# Designing a minibinder for a chalcone isomerase family protein

The binder covers a surface made mostly of loops: one displays a tyrosine beside a phenylalanine, another sets a leucine among small polar residues, and charged side chains line the rim. The target is a chalcone isomerase family protein from a Sphingobacteriaceae bacterium.

Target sequence: MIRRIKSLVLFHLLIMNLSLRSQIVVGDVKVPTVFQIEETTLILNGAGLREKYFVDLYVLALYLKVKSSDALKIMHANEHMALKFSVVTNLLTSERMKEAVDEGFTRSTNGNTAPIQNKIDQFKNAFSEELKKGDVFDFVYDSSNGTHIIKNNKLITTIQGLDFKKALFGMWLYKKASDLQDKILGK

Starting binder, with 67 residues and three helices: MTEDERQYEELRRQAKAPLRELEAAGLPREEIKAHLREFIRAFGSAPGATPAQQRAAERLLRQLDEI

Predicted structure:
Amino acid sequence: MIRRIKSLVLFHLLIMNLSLRSQIVVGDVKVPTVFQIEETTLILNGAGLREKYFVDLYVLALYLKVKSSDALKIMHANEHMALKFSVVTNLLTSERMKEAVDEGFTRSTNGNTAPIQNKIDQFKNAFSEELKKGDVFDFVYDSSNGTHIIKNNKLITTIQGLDFKKALFGMWLYKKASDLQDKILGK
Amino acid sequence: MTEDERQYEELRRQAKAPLRELEAAGLPREEIKAHLREFIRAFGSAPGATPAQQRAAERLLRQLDEI
Repeated sequence: MIRRIKSLVLFHLLIMNLSLRSQIVVGDVKVPTVFQIEETTLILNGAGLREKYFVDLYVLALYLKVKSSDALKIMHANEHMALKFSVVTNLLTSERMKEAVDEGFTRSTNGNTAPIQNKIDQFKNAFSEELKKGDVFDFVYDSSNGTHIIKNNKLITTIQGLDFKKALFGMWLYKKASDLQDKILGK
Repeated sequence: MTEDERQYEELRRQAKAPLRELEAAGLPREEIKAHLREFIRAFGSAPGATPAQQRAAERLLRQLDEI
């Protein structure tokens, strides 16, 4: 009896330790430490809170196959990676988000949005419904199939092309706009 | 740090808890903003409010309108 109890306690402690490594907390958001794409496992590279003035807007997490702090290398890479975008306020409107998206793509493309404008518009349609605190968007780049735009675990659309992926990830990885870039790079 | 910066950072810090409570209550966006405007105005117009506190309130009110 005592040996069985000790073995059961040790087994439960091992399971608890594995569970404690499954997520981190950023702001009030539980951020998973892994992201699974079919047979490919991505690991959390870093996560951060985006604040504007006094309002916390969203938490962003970057998932890579191998950790990296090289923003431009990550941006240009044609390999599986993902962003998890977790809305933490009811104050961020659909209209404001779409404006921020336009500004972000303008920055990430050095003003040359025309070649991918249709893809940008397709991406913006994922924000047509009003944003609510607790909404989670996943932007999953699958190097064979394009960028999957997922809202609350429901696929909204898939956008083809490494050109779009570079521009999308470049919103946070090209030209530092806030401390958020350092946070998602694990710095 | 200037007194204006000190008062702005203090007001910004104080505003986070009311915002968190209002959002947890599930209030509509415009109702949340209205309550926050009252909170910010009270900081800048309370008896004995300094000019730096008044300017901090005006600054944060403008920023709230941009969100």

All structures and binding effects here come from computation, not experiment. Each variant is made from the best design so far, the parent sequence, and compared with it.

## Glu23 to Asn, Gln63 to Ile

What follows from a short amide in helix 1 and a branched hydrophobe in helix 3? Computed binding goes down sharply. The parent's Glu23 hydrogen-bonds to target Thr89 and the Asn90 backbone, while its Gln63 rests against target Tyr53. Asparagine may fall short, but the variant cannot be placed reliably, so its contacts are unknown.

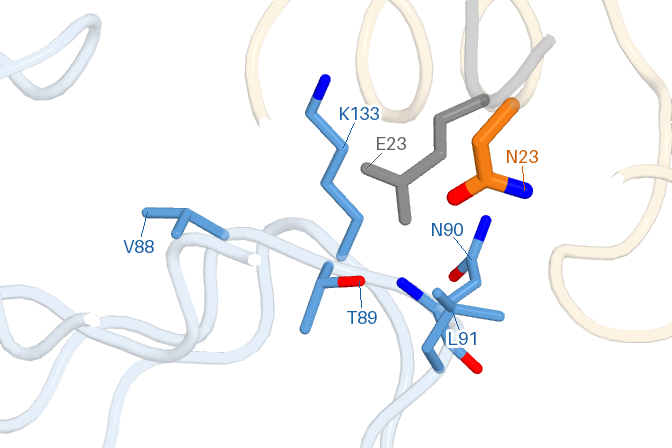
Glu23 to Asn overlaid on the parent's pose, with the old side chain gray, the new orange, and target residues including Thr89 and Asn90 blue. Here and below, any dashes link polar atoms that lie close in one sampled model; only those that persist from model to model count as bonds in the text.

## Leu60 to Lys, Glu66 to Asn

How does helix 3 take a lysine and an asparagine? The pair is predicted to be strongly deleterious, leaving no dependable binding geometry. Binder Leu60 touches target Phe54, and binder Glu66 hydrogen-bonds to target Tyr53. Burying a charge or losing that bond could be responsible.

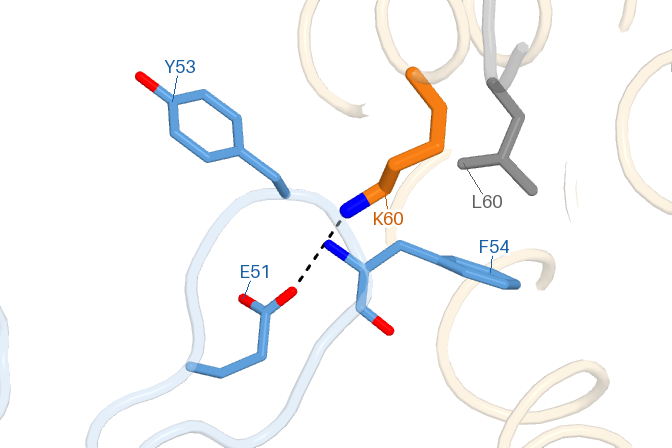
Leu60 to Lys, with target Glu51, Tyr53 and Phe54.

## Tyr8 to Lys, Lys16 to His, Arg29 to Ala

What if lysine and histidine enter helix 1, and alanine helix 2? The variant scores far below the parent sequence, and its placement is uncertain. Binder Lys16 and Arg29 form salt bridges with target Glu51 and Glu130 respectively, which alanine and a mostly neutral histidine are unlikely to replace. Binder Tyr8 only grazes target Tyr53.

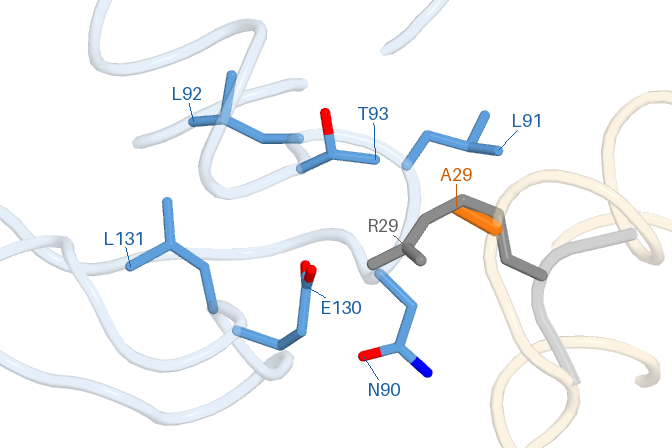
Arg29 to Ala, with target Asn90, Leu91 and Glu130.

## Arg12 to Trp, Arg29 to Thr, Ile32 to Phe

And two aromatic rings with a threonine? These edits are expected to reduce affinity greatly, and no clear complex emerges. Both arginines' salt bridges, to target Glu51 and Glu130, become impossible. Phenylalanine may also crowd target Leu91, where binder Ile32 sits.

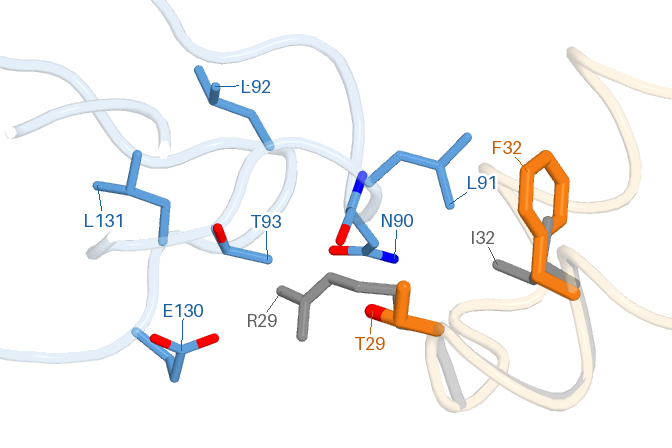
Arg29 to Thr and Ile32 to Phe, overlaid on the parent's pose near target Leu91 and Glu130.

## Lys16 to Arg, Ala24 to Asp, Ala42 to Arg

What do two arginines and an aspartate bring? Computed binding goes up, and this becomes the parent sequence. Binder Arg16 keeps lysine's bridge to target Glu51 and also lies against target Phe54, hydrogen-bonding to its backbone, as a broad guanidinium group can. Binder Asp24 pairs with target Lys133, where alanine makes no lasting contact, while binder Arg42 finds no steady partner.

Meanwhile, binder Arg12 loses its bridge to Glu51, and binder Leu64 leaves Phe54. The new polar bonds plausibly outweigh these losses, though no edit is tested alone.

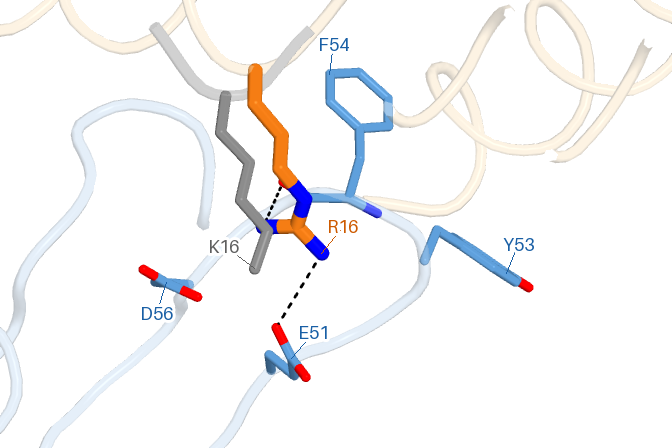
Lys16 to Arg, with target Glu51, Phe54 and Asp56.

## Arg12 to Phe, Glu21 to Arg, Leu27 to Lys, Leu60 to Met

How do two nonpolar and two basic replacements fare? They are computed to be favorable, and all carry forward. Binder Phe12 gives up arginine's hydrogen bond to the target Tyr53 backbone but still meets Tyr53 and Phe54, whose rings may suit an aromatic neighbor. Binder Met60 retains leucine's contact with Phe54, staying nonpolar where the earlier lysine does not.

In a binder loop, Lys27 gains a hydrogen bond from its backbone to target Asn90, while Arg21 in helix 1 has no steady contact. The backbone of binder Glu66 now bonds to target Lys52. Against this, binder Arg16 loses its Glu51 bridge and Phe54 packing, and binder Leu19 leaves target Leu91. The credit belongs to the set.

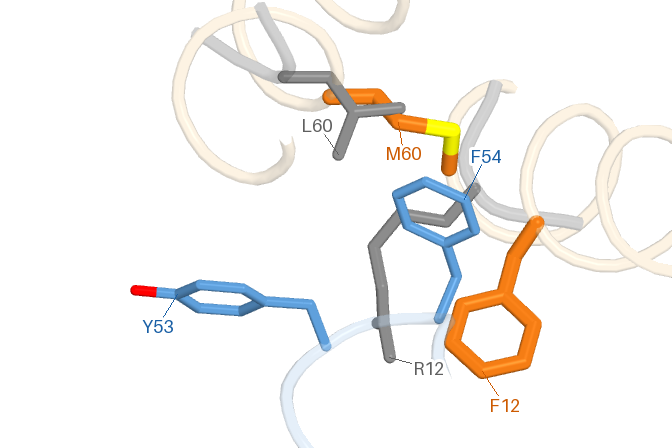
Arg12 to Phe and Leu60 to Met, with target Tyr53 and Phe54.

## Phe12 to Leu, Arg20 to Phe, Gly26 to Met, Lys33 to Arg

What about three nonpolar replacements and an arginine? The variant scores far below its parent, with no trustworthy pose. It removes the binder's ring beside target Tyr53 and Phe54, and the Arg20 salt bridge to target Asp28; either may matter. In the parent, Gly26 just brushes target Asn90, and Lys33 leans on target Leu91.

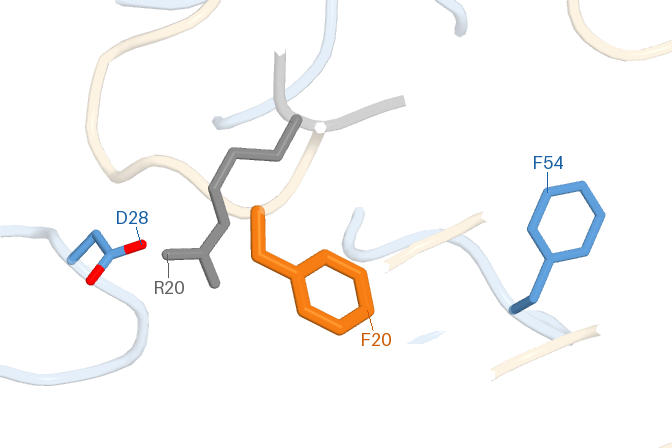
Arg20 to Phe, overlaid on the parent's pose with target Asp28 and Phe54.

## Lys33 to His, Gln63 to Met, Asp65 to Val, Glu66 to Gln

Where do a histidine in helix 2 and three uncharged replacements in helix 3 lead? Computed binding drops steeply, and the new contacts are unresolved. Binder Gln63 and Glu66 both touch target Tyr53, and the Asp65 backbone bonds to target Arg96. Removing two acids near that arginine may hurt, as may valine's poor fit in helices.

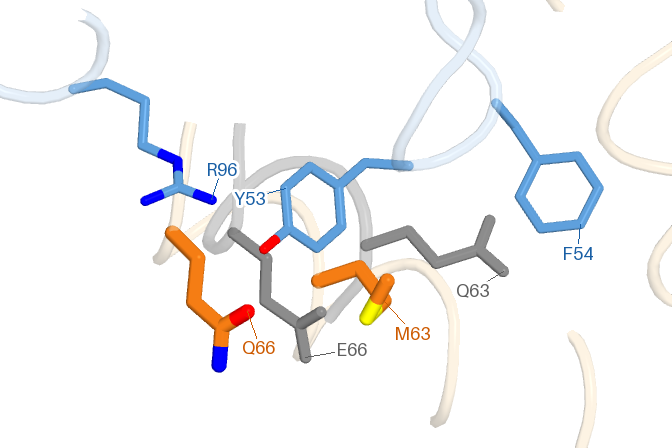
Glu66 to Gln and Gln63 to Met, with target Tyr53, Phe54 and Arg96.

## Arg16 to Tyr, Lys27 to Ser, Glu66 to Gln

Suppose three charged side chains become neutral but stay polar: what then? The change is computed to be highly unfavorable, with no settled pose. By now binder Arg16 bridges to target Asp56, which tyrosine cannot do. Glutamine may also accept the hydrogen bond from target Tyr53 more weakly than glutamate.

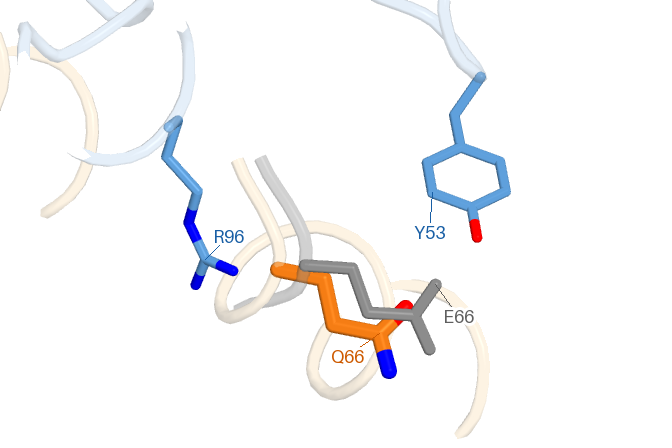
Glu66 to Gln, overlaid on the parent's pose with target Tyr53 and Arg96.

## Arg29 to Met, Leu36 to Phe

How does helix 2 respond to methionine and phenylalanine? Together they are expected to reduce affinity severely, and the fit is undetermined. Binder Arg29 bonds to the backbones of target Asn90, Leu92 and Leu131 besides pairing with Glu130; methionine can do none of this. A ring replacing binder Leu36 might also crowd target Phe54.

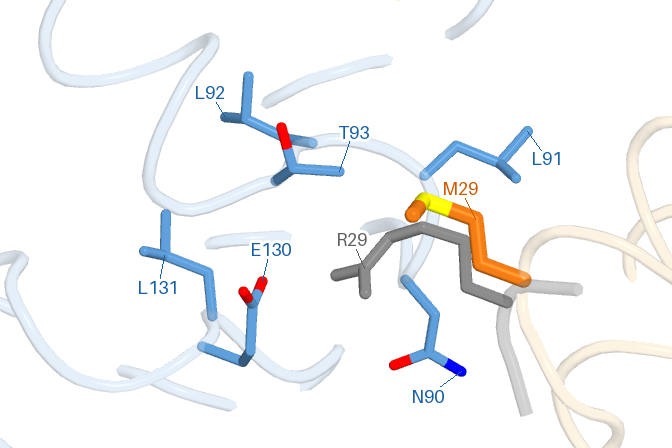
Arg29 to Met, with target Asn90, Leu92, Glu130 and Leu131.

## Glu23 to Asp, Asp24 to Tyr, Glu66 to Arg, Ile67 to Leu

What comes of two conservative swaps and two changes of charge? They are predicted to be very deleterious, giving no reliable complex. Tyrosine forfeits the bridge to target Lys133, and arginine may repel target Arg96. Even leucine could fit differently where binder Ile67 nestles among target Tyr53, Val55 and Leu91.

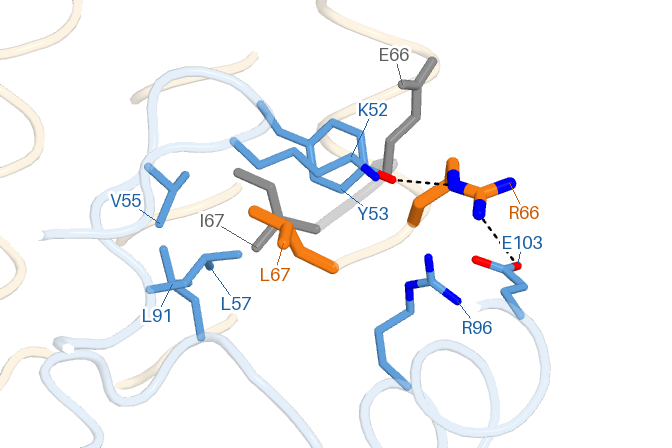
Ile67 to Leu and Glu66 to Arg, with target Tyr53, Val55, Leu91 and Arg96.

## Glu23 to Trp, Arg29 to Leu

What happens when tryptophan and leucine replace an acid and a base? Computed binding goes far down, and the binder's position is unclear. Both parent side chains hydrogen-bond to the backbone of target Asn90, suggesting that this loop needs polar partners despite its leucine.

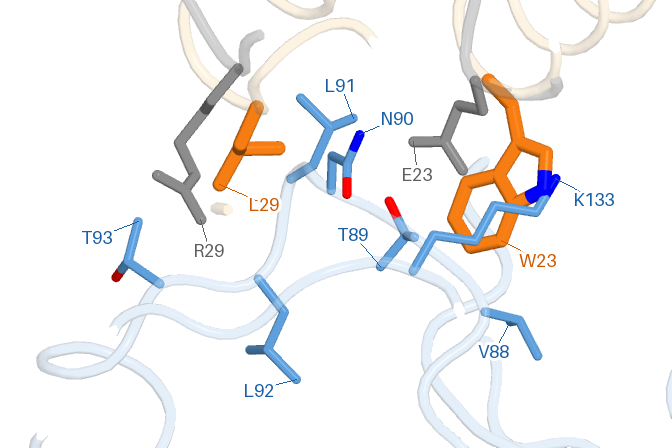
Glu23 to Trp and Arg29 to Leu, overlaid on the parent's pose with target Thr89, Asn90 and Leu91.

## Ala15 to Asn, Glu23 to Val, Gln63 to Ala

And if one position gains polarity while two lose it? This variant scores far below the parent sequence and lacks a credible pose. Replacing binder Ala15 may push an amide against target Phe54. Valine's side chain cannot hydrogen-bond to target Thr89, and alanine offers target Tyr53 less surface.

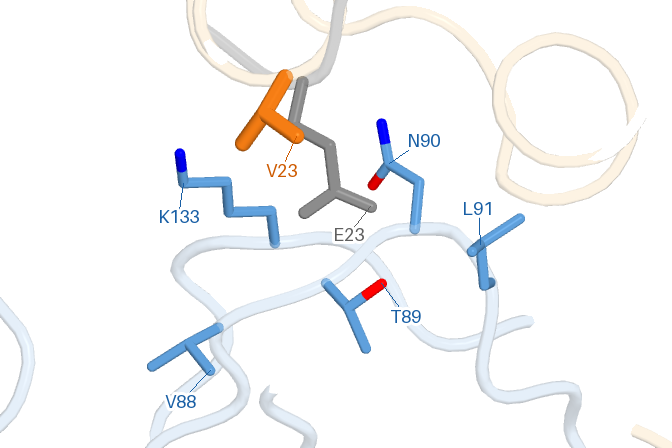
Glu23 to Val, overlaid on the parent's pose with target Thr89, Asn90 and Lys133.

## Leu19 to Pro, Arg29 to His, Ile67 to Val

What do proline, histidine and a terminal valine do? They are computed to be strongly unfavorable, leaving the interface undefined. Proline probably distorts helix 1 where binder Leu19 meets target Phe54 and Val55. Histidine lacks arginine's reach, and valine would fill less of isoleucine's niche.

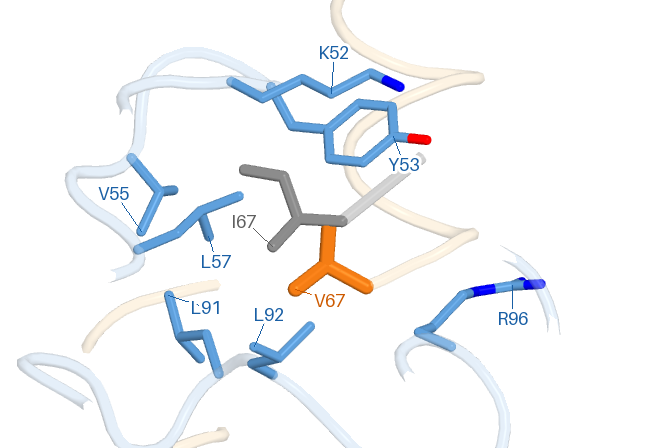
Ile67 to Val, with target Tyr53, Val55 and Leu91.

## Glu10 to Arg, Asp65 to Glu

What results from a charge reversal in helix 1 and a longer acid in helix 3? The pair is predicted to be beneficial and is kept. Binder position 10 has no steady target contact before or after, and Glu65 keeps the same backbone bond to target Arg96. Binder Leu64 regains target Phe54, but the edited residues' own contacts do not explain the gain.

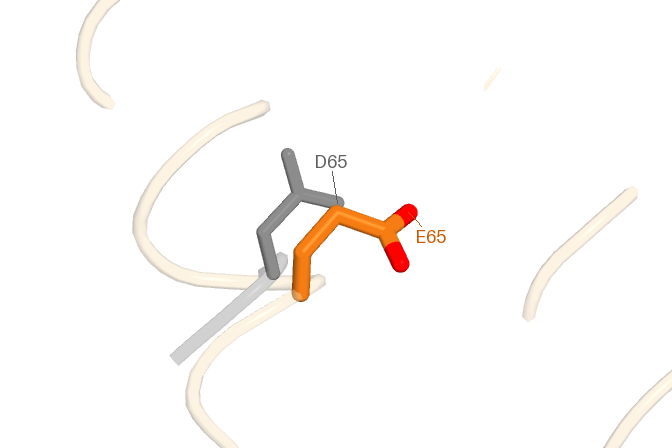
A close-up of Asp65 to Glu.

## What this target wants

That last variant is the best overall, and its computed binding is far above the starting design's.

Final sequence: MTEDERQYERLFRQARAPLRRLEDAGKPREEIKAHLREFIRRFGSAPGATPAQQRAAERMLRQLEEI

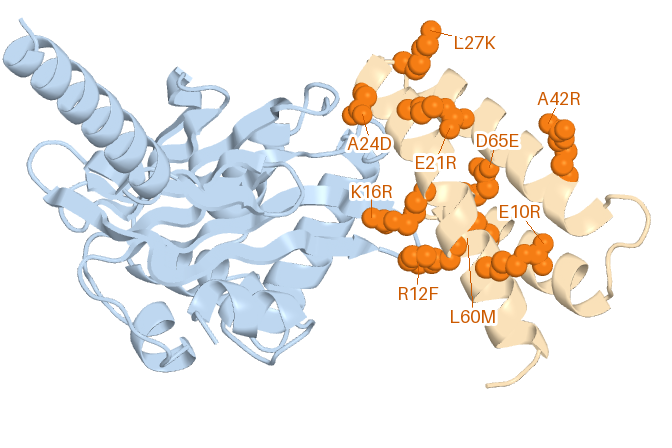
The final complex, with the target pale blue, the binder pale orange, and side chains that differ from the start as orange spheres.

The predictions favor nonpolar cover for target Phe54, supplied by binder Phe12, Ala15, Leu19, Leu36, Met60 and Leu64, with binder Ile32 and Ile67 against target Leu91. Around this center they favor matched polar partners: binder Arg16 for the target Phe54 backbone and Asp56, Glu23 for target Thr89 and Asn90, Asp24 for target Lys133, Arg29 for target Glu130 and nearby loop backbones, and Glu66 for target Tyr53.

Every variant replacing binder Glu23, Arg29 or Glu66 scores far below its parent, so these are best kept. Lysine at binder position 60 and proline in helix 1 also look worth avoiding. Because the edits always come in groups, each single-position preference remains an inference.